# Substitutions in a minibinder against an HPt domain-containing protein

The target was an HPt domain-containing protein from Planctomycetota.

Target sequence: MNDQQRTRFGEALQRLGGDEETMEMMATIVTEDAPKVLERWSDELQAKDLDAYARTGHALKGLLSTFETNEPVSRIQPLIDDARKNDVAAVRTSHASVVPEIDELLSEISAIL

Starting binder: MSELERKVEEAKRILREQIEKEKDEFARRALEKALSQLESKPVKKLVLIVEGDEEPSIFLFAEFLDGSSYKVYV

Co-folded model of the target and the binder:
């Protein structure tokens, strides 16, 4: 990791006791898995399977929280809440705005490698 | 007891608590599998991250001495 990355993910690195090797291993896991989870999440919304959508959103939050607990990751819980209320329109609107932000976060994480 | 052994025992306790309250069958089975792996194999490396209070998200990664690994996030 370089100095900019240590600053950007400073809180996550501190939770790991400053262990950059473990942080890089985590970046490998997230970079490989998160795109697959996002694809499943989108498919579930398109199918209007909002119970599965909420579960996949919760798993995605768990995966991304390894690196970031603020925005955009904090925006996942309102999507889960709206899905549990069966509010398809709210979910579609928020999903469209949140996913590009998550993609930007994933680009930052993948740059650690 | 080493620090790693303490972390493994803490992770088992957390997994048991989450399994008991997890209503989703797929998530519960994934957590049960994680617990079974930790109980059956010597652990080389463990990462456990729990975020949130009422509905916590869990990320677990374990690497075992036999070279295998297991991950789950729910």
């Amino acid at each position: 990791m370089n100095d900019q990355q240590r600053t950007r993910f400073g809180e996550a690195l501190q939770r790991l006791g400053g262990d950059e090797e473990t942080m890089e291993m985590m970046a490998t896991i997230v970079t490989e898995d998160a795109p697959k989870v996002l694809e499943r999440w989108s498919d579930e919304l398109q199918a209007k399977d909002l119970d599965a959508y909420a579960r996949t959103g919760h798993a995605l939050k768990g995966l991304l929280s390894t690196f970031e607990t603020n925005e955009p990751v904090s925006r996942i819980q309102p999507l889960i809440d709206d899905a549990r209320k069966n509010d398809v329109a709210a979910v579609r609107t928020s999903h469209a705005s949140v996913v590009p932000e998550i993609d930007e976060l994933l680009s930052e994480i993948s740059a650690i490698l | 007891m080493s620090e790693l052994e303490r972390k493994v025992e803490e992770a088992k306790r957390i997994l048991r608590e989450q399994i008991e309250k997890e209503k989703d069958e797929f998530a519960r089975r994934a957590l049960e599998k994680a617990l079974s792996q930790l109980e059956s194999k010597p652990v080389k490396k463990l990462v456990l991250i729990v975020e949130g209070d009422e509905e916590p998200s869990i990320f677990l990664f374990a690497e075992f001495l036999d070279g295998s690994s297991y991950k789950v996030y729910v």

All structures and binding outcomes here were predictions, with no experimental measurements behind them.

## 1. S57->H

The S57->H variant was predicted to bind less tightly than the starting design, which remained the running best. On binder strand 2, serine had rested against target K61. Histidine added hydrogen bonds to target H58 and contact with G62, but binder E55 stopped packing against H58. The ring may have competed with its neighbour for space.

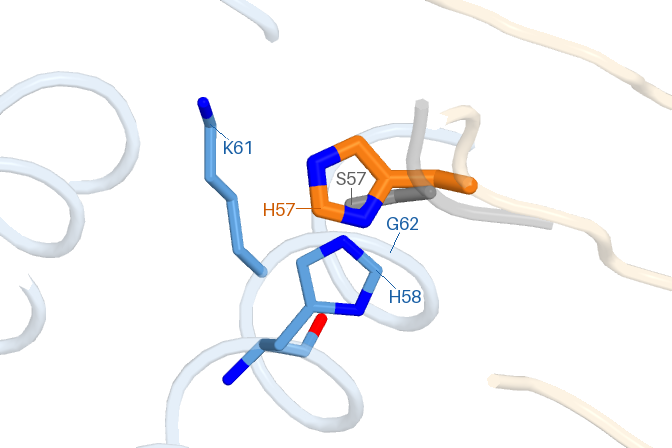
S57->H beside target H58, K61 and G62, with the old side chain gray, the new one orange and target residues blue. These views use one predicted model apiece and draw its polar contacts as dashes; the description keeps to bonds found in a majority of the models.

## 2. V47->L

With V47->L, computed binding came out weaker than for the running best. Valine on binder strand 1 lay against target M26, and leucine reached T22 as well. The added contact did not explain the loss, although β-branched valine generally suits a strand better.

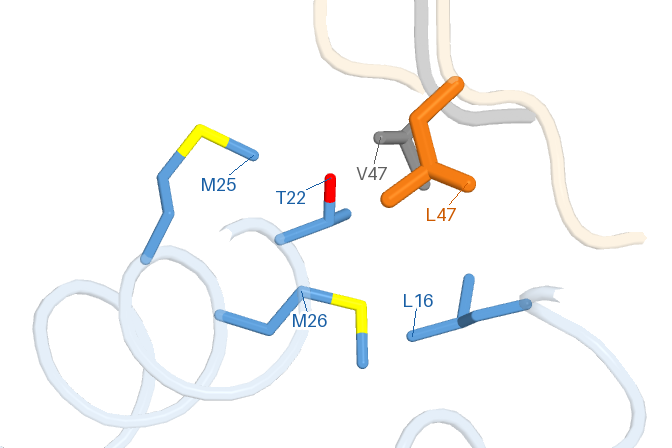
V47->L near target L16, T22, M25 and M26.

## 3. V74->A

For V74->A, the predicted binding verdict was unfavorable. The binder's last residue, on strand 3, only grazed target H58 and A59 in either form, so the contacts offered no explanation.

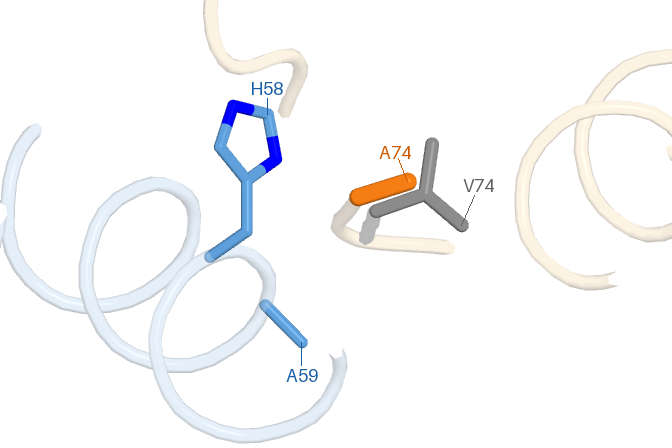
V74->A with target H58 and A59.

## 4. Y73->I

Once Y73->I was made, binding was expected to be far poorer. Tyrosine on binder strand 3 had hydrogen-bonded to target D33 and packed against D33, V37, A59 and L63. Isoleucine, shorter and without a hydroxyl, reached only A59, G62 and L63. Binder D24 and S57 also lost their packing against target R55 and K61, respectively.

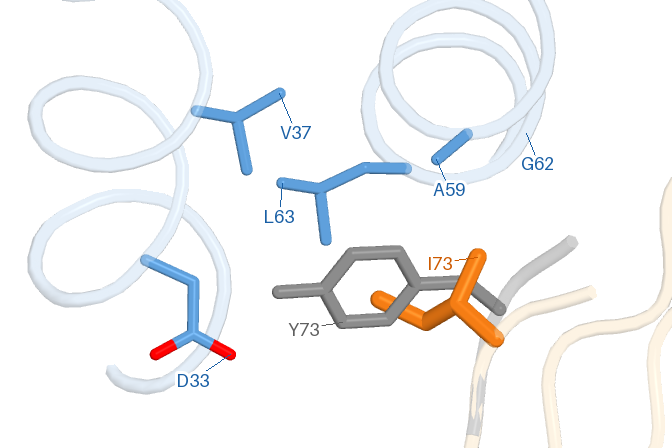
Y73->I among target D33, V37, A59, G62 and L63.

## 5. D24->A

With D24->A introduced, modelled affinity fell. Aspartate in this binder loop had leaned against target R55 and formed a salt bridge with it, whereas alanine made no lasting contact. The charge pair probably helped anchor the loop.

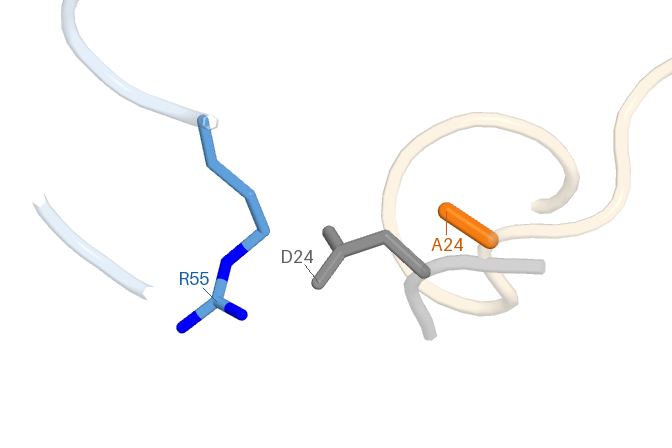
D24->A opposite target R55.

## 6. D24->Y, E55->T and S57->Y

The variant carrying D24->Y, E55->T and S57->Y was predicted to bind far less tightly than the running best. Binder positions 24 and 55 lost their respective salt bridges to target R55 and R84. Binder Y24 instead hydrogen-bonded to R84, and Y57 spread across target K61, G62, S65 and T69. Binder E51 gained a salt bridge to target R15, but binder Y73 lost packing against target D33 and V37. No single substitution could be blamed.

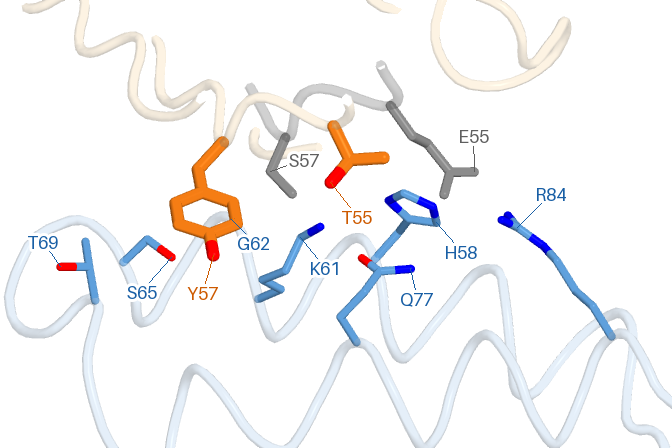
S57->Y and E55->T near target H58, K61, S65, T69 and R84.

## 7. E55->T, S57->L and Y73->W

With E55->T, S57->L and Y73->W, predicted binding came out far weaker. Together they removed a negative charge and enlarged two of the binder's interface side chains. The modelled placement was too uncertain for contacts to explain the result.

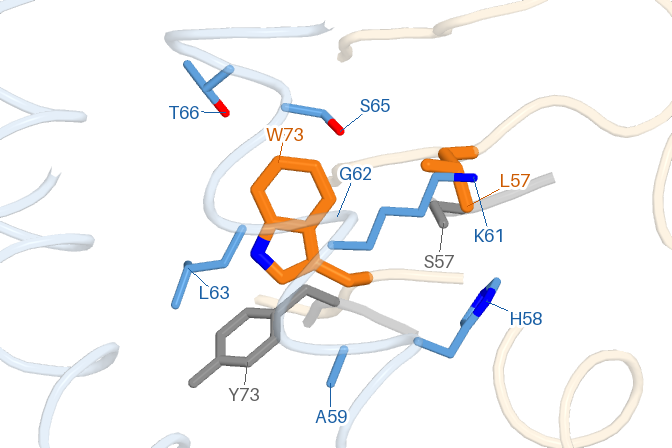
Y73->W and S57->L with target H58, A59, K61, L63 and T66.

## 8. E55->P

For E55->P, the computed binding verdict was favorable, and this variant became the running best. Proline gave up the binder loop's salt bridge to target R84 and its packing against H58, but kept the backbone hydrogen bond to H58. Binder S57 gained a hydrogen bond to the backbone of that histidine, while binder V47 and I49 reached target L16 and S65, respectively. Proline may have held the loop in a shape that seated the strands better.

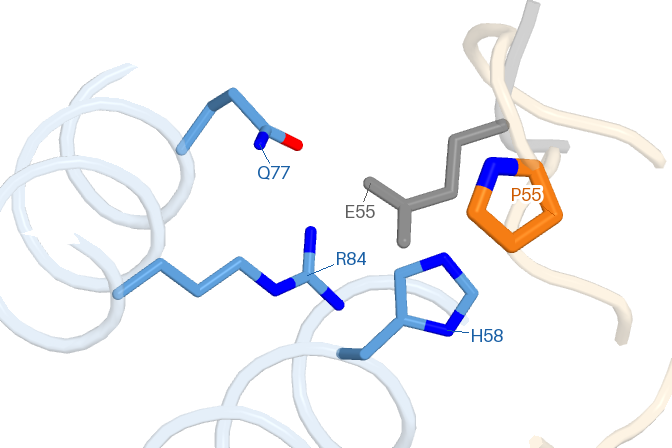
E55->P beside target H58, Q77 and R84.

## 9. K45->D, S57->M and E63->V

Once K45->D, S57->M and E63->V were made, binding was expected to be much poorer. Binder D45 lost lysine's hydrogen bond to target T22 and sat near the like charge of target D19. Binder M57 traded hydrogen bonds to target H58 for packing against A59 and G62, while binder V63 only brushed the target. The salt bridge from binder D24 also disappeared. Repulsion and lost polar contacts were plausible causes that could not be separated.

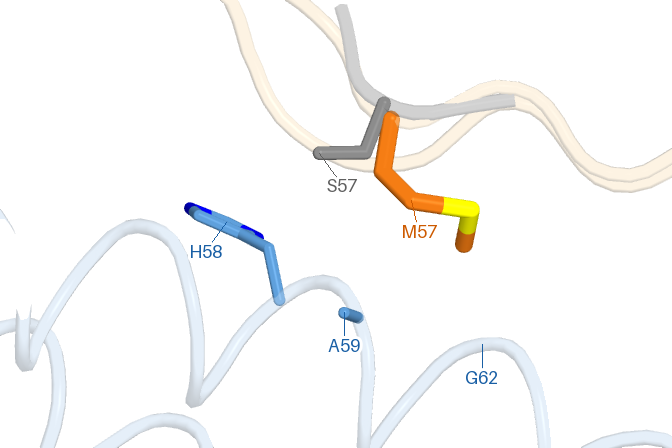
S57->M near target H58, A59 and G62, with the old binder laid onto the new pose.

## 10. E51->S

With E51->S introduced, predicted affinity fell sharply. Glutamate on binder strand 1 had lain against target S65 and T69, which serine seemed too short to reach. Binder S57 also lost packing against target K61, as did binder F59 and F61 against target M26, suggesting that position 51 helped seat the sheet.

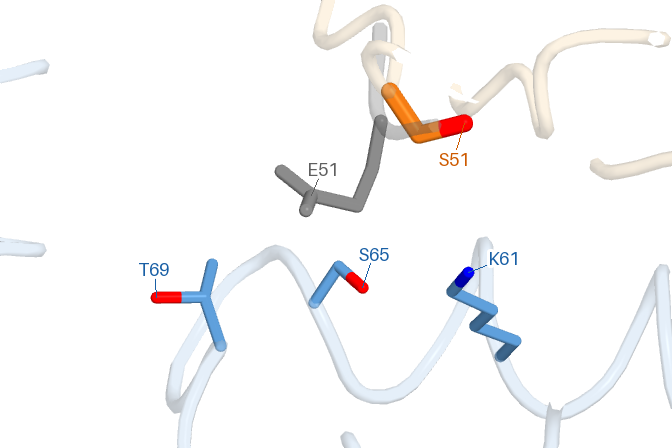
E51->S with target K61, S65 and T69.

## 11. P55->D

The P55->D variant was predicted to bind more tightly than the running best and replaced it. Proline had offered only a backbone hydrogen bond to target H58. Aspartate made backbone hydrogen bonds to target H58 and K61, further hydrogen bonds to H58 and Q77, and a salt bridge to R84. Binder P56 added its own backbone bond to H58. This polar network apparently outweighed the nearby negative charge of target D81.

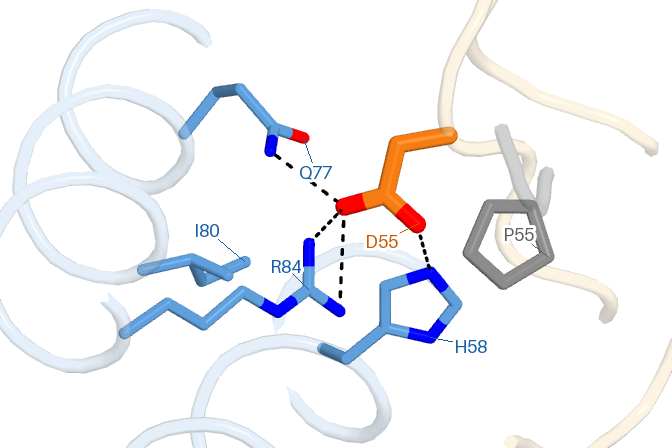
P55->D among target H58, Q77, I80 and R84.

## 12. V47->L, D55->H and I58->L

With V47->L, D55->H and I58->L, modelled binding came out far weaker. Binder H55 lost the salt bridge to target R84 and the hydrogen bonds to H58 and Q77. Binder L47 exchanged target L16 for T22 and M25, binder L58 remained peripheral, and binder D24 lost its salt bridge. The broken loop network was a likely contributor, but V47->L had also been unfavorable alone.

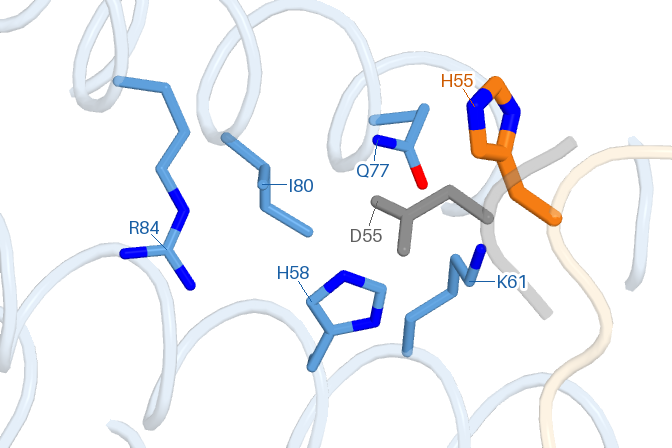
D55->H near target H58, K61, Q77 and R84.

## 13. L48->F, E51->D and V74->S

For L48->F, E51->D and V74->S, the predicted binding verdict was neutral, and the set was not kept. Binder D51 still lay against target S65 and T69, which serine had failed to do. Binder S74 retained the backbone hydrogen bond that valine by then made to target H58, and binder position 48 had no stable target contact either way.

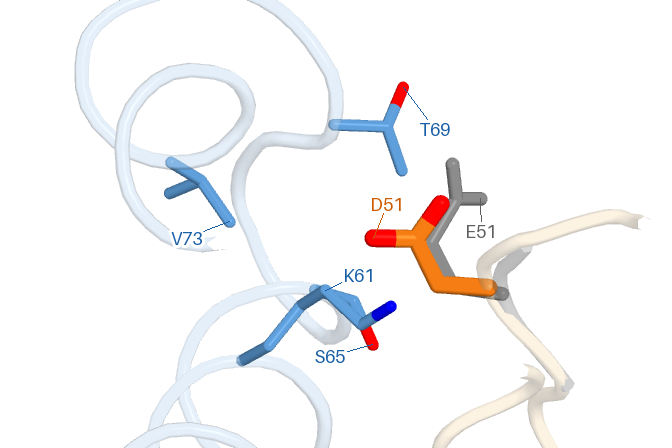
E51->D beside target K61, S65, T69 and V73.

## 14. D55->A

Once D55->A was made, binding was expected to be poorer. Alanine kept the backbone hydrogen bond to target H58 but lost the links to K61, Q77 and R84, and binder P56 lost its bond to H58. This supported a role for the aspartate side chain in organizing the loop.

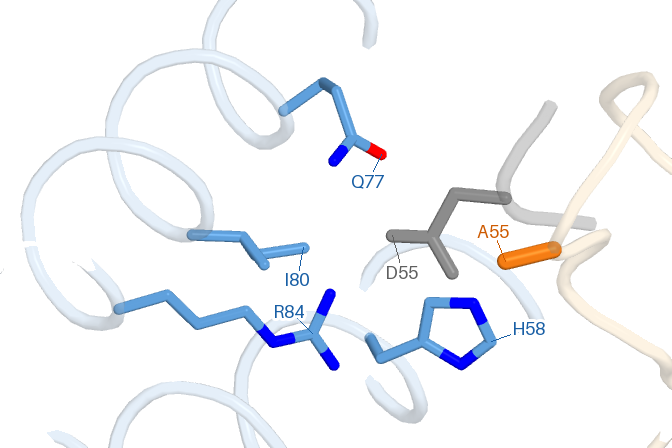
D55->A with target H58, Q77, I80 and R84.

## 15. Y73->W

With Y73->W introduced, computed affinity dropped steeply. Tryptophan still touched target D33, A59 and L63, but lost the hydrogen bond to D33 and the contact with V37, just as isoleucine had. Binder V47 and F59 also slipped from target L16 and T66, respectively. The site seemed to need tyrosine's shape and hydroxyl more than bulk.

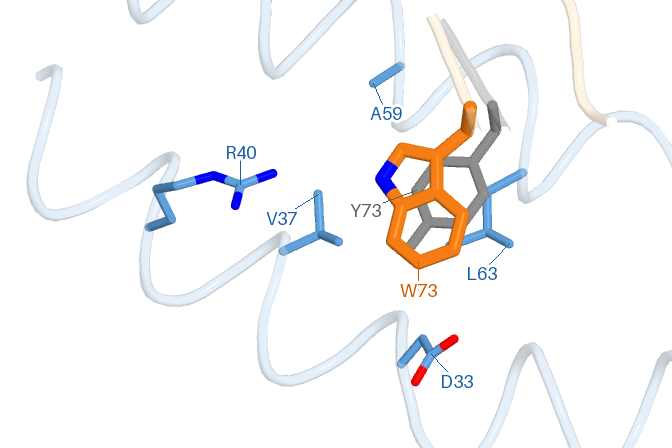
Y73->W among target D33, V37, R40, A59 and L63.

## 16. K45->N

The K45->N variant was predicted to bind about as tightly as the running best and was set aside. Lysine on binder strand 1 had hydrogen-bonded to target T22 and packed against T22 and M25, which asparagine only skimmed. New contacts from binder F61 to target M26 and binder E63 to target M25 may have compensated.

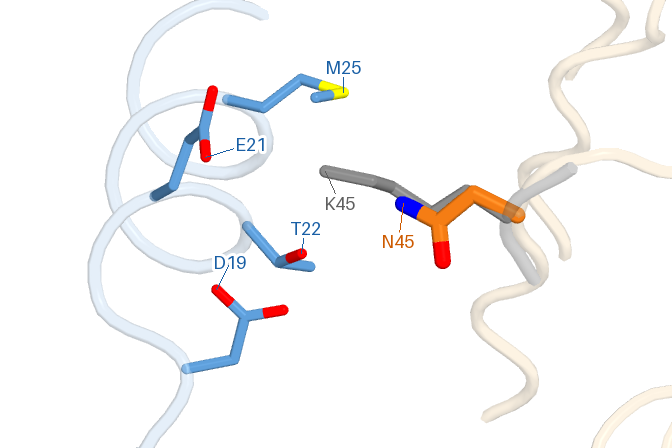
K45->N near target D19, E21, T22 and M25.

## 17. F26->E, K45->L and L48->F

With F26->E, K45->L and L48->F, predicted binding came out stronger, and all three entered the running best. Binder L45 lost the hydrogen bond to target T22 but still packed against T22 and M25, a surface plausibly suited to a nonpolar side chain. Binder F61 and E63 gained contacts with target M26 and M25, respectively. Binder positions 26 (helix 2) and 48 (strand 1) made no persistent target contact before or after. The gain could not be assigned to one substitution.

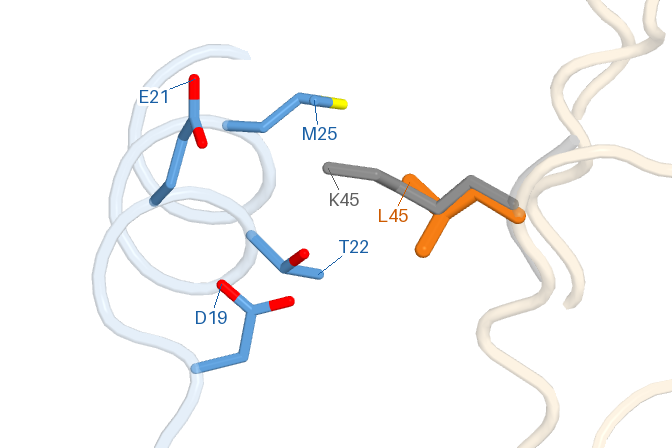
K45->L near target D19, E21, T22 and M25.

## 18. F61->Y

For F61->Y, the modelled binding verdict was neutral, and phenylalanine stayed. Either ring on binder strand 2 covered target M25, M26 and I29. This nonpolar patch apparently had little use for the added hydroxyl.

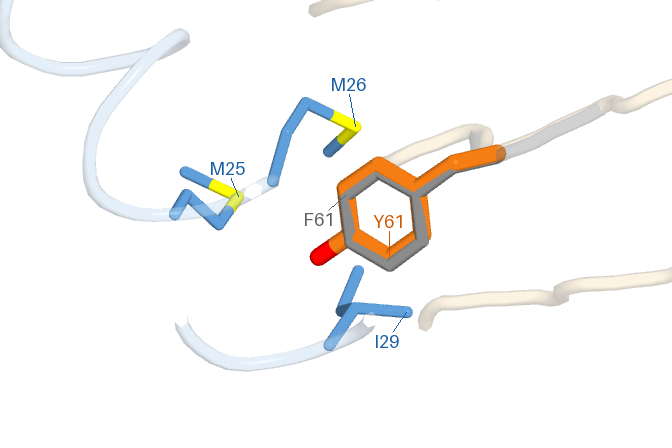
F61->Y against target M25, M26 and I29.

## 19. I49->H

Once I49->H was made, binding was expected to be comparable, and isoleucine was retained. Histidine on binder strand 1 kept contact with target S65 and exchanged T66 for R15. Binder E51 reached target K61, while binder F61 and E63 lost target M26 and M25, respectively. These shifts may have cancelled out.

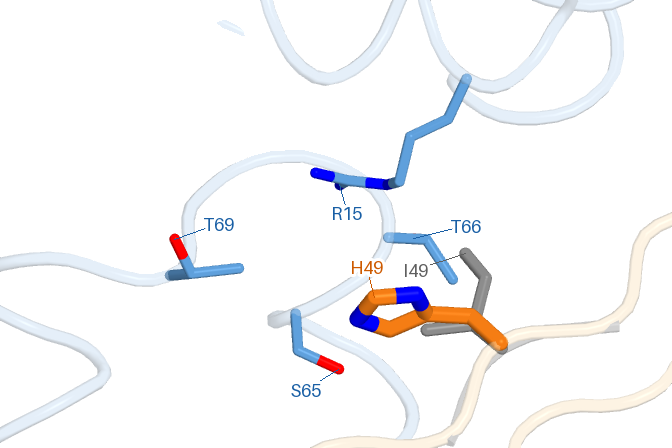
I49->H beside target R15, S65, T66 and T69.

## The final design and what the target favored

The overall best was variant 17, predicted to bind far better than the start. It carried F26->E, K45->L, L48->F and E55->D, the last reached by way of proline.

Final binder: MSELERKVEEAKRILREQIEKEKDEEARRALEKALSQLESKPVKLLVFIVEGDEDPSIFLFAEFLDGSSYKVYV

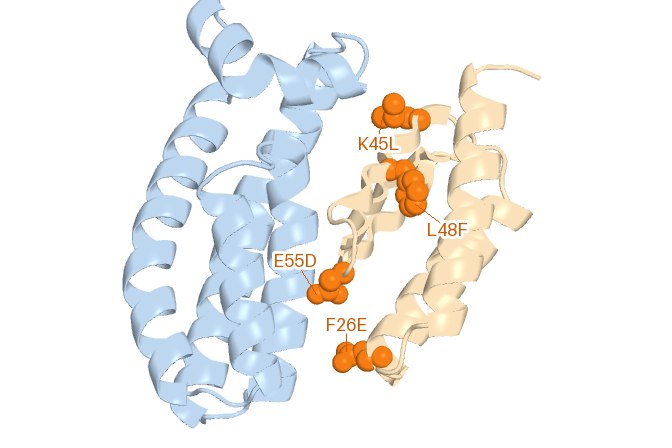
The final complex, with the target pale blue, the binder pale orange and side chains that differ from the start as orange spheres.

The predictions favored a binder sheet laid across the target's helices, with nonpolar L45, V47, F59 and F61 covering target L16, M25, M26, I29 and L63. Around this patch they favored specific polar anchors on the binder: tyrosine at 73 for target D33, aspartate at 24 for target R55, and aspartate at 55 for target H58, Q77 and R84. Binder position 51 suited glutamate, or probably aspartate, against target S65 and T69, and position 57 suited a small serine beside target H58.

The binder tolerated asparagine at 45, histidine at 49 and tyrosine at 61 without predicted gain. The predictions disfavored replacing its Y73, trimming D24, D55 or V74 to alanine, shortening E51 to serine, lengthening V47 or enlarging S57. An acid at binder position 45, near target D19, was also suspect, though it was tried only in combination.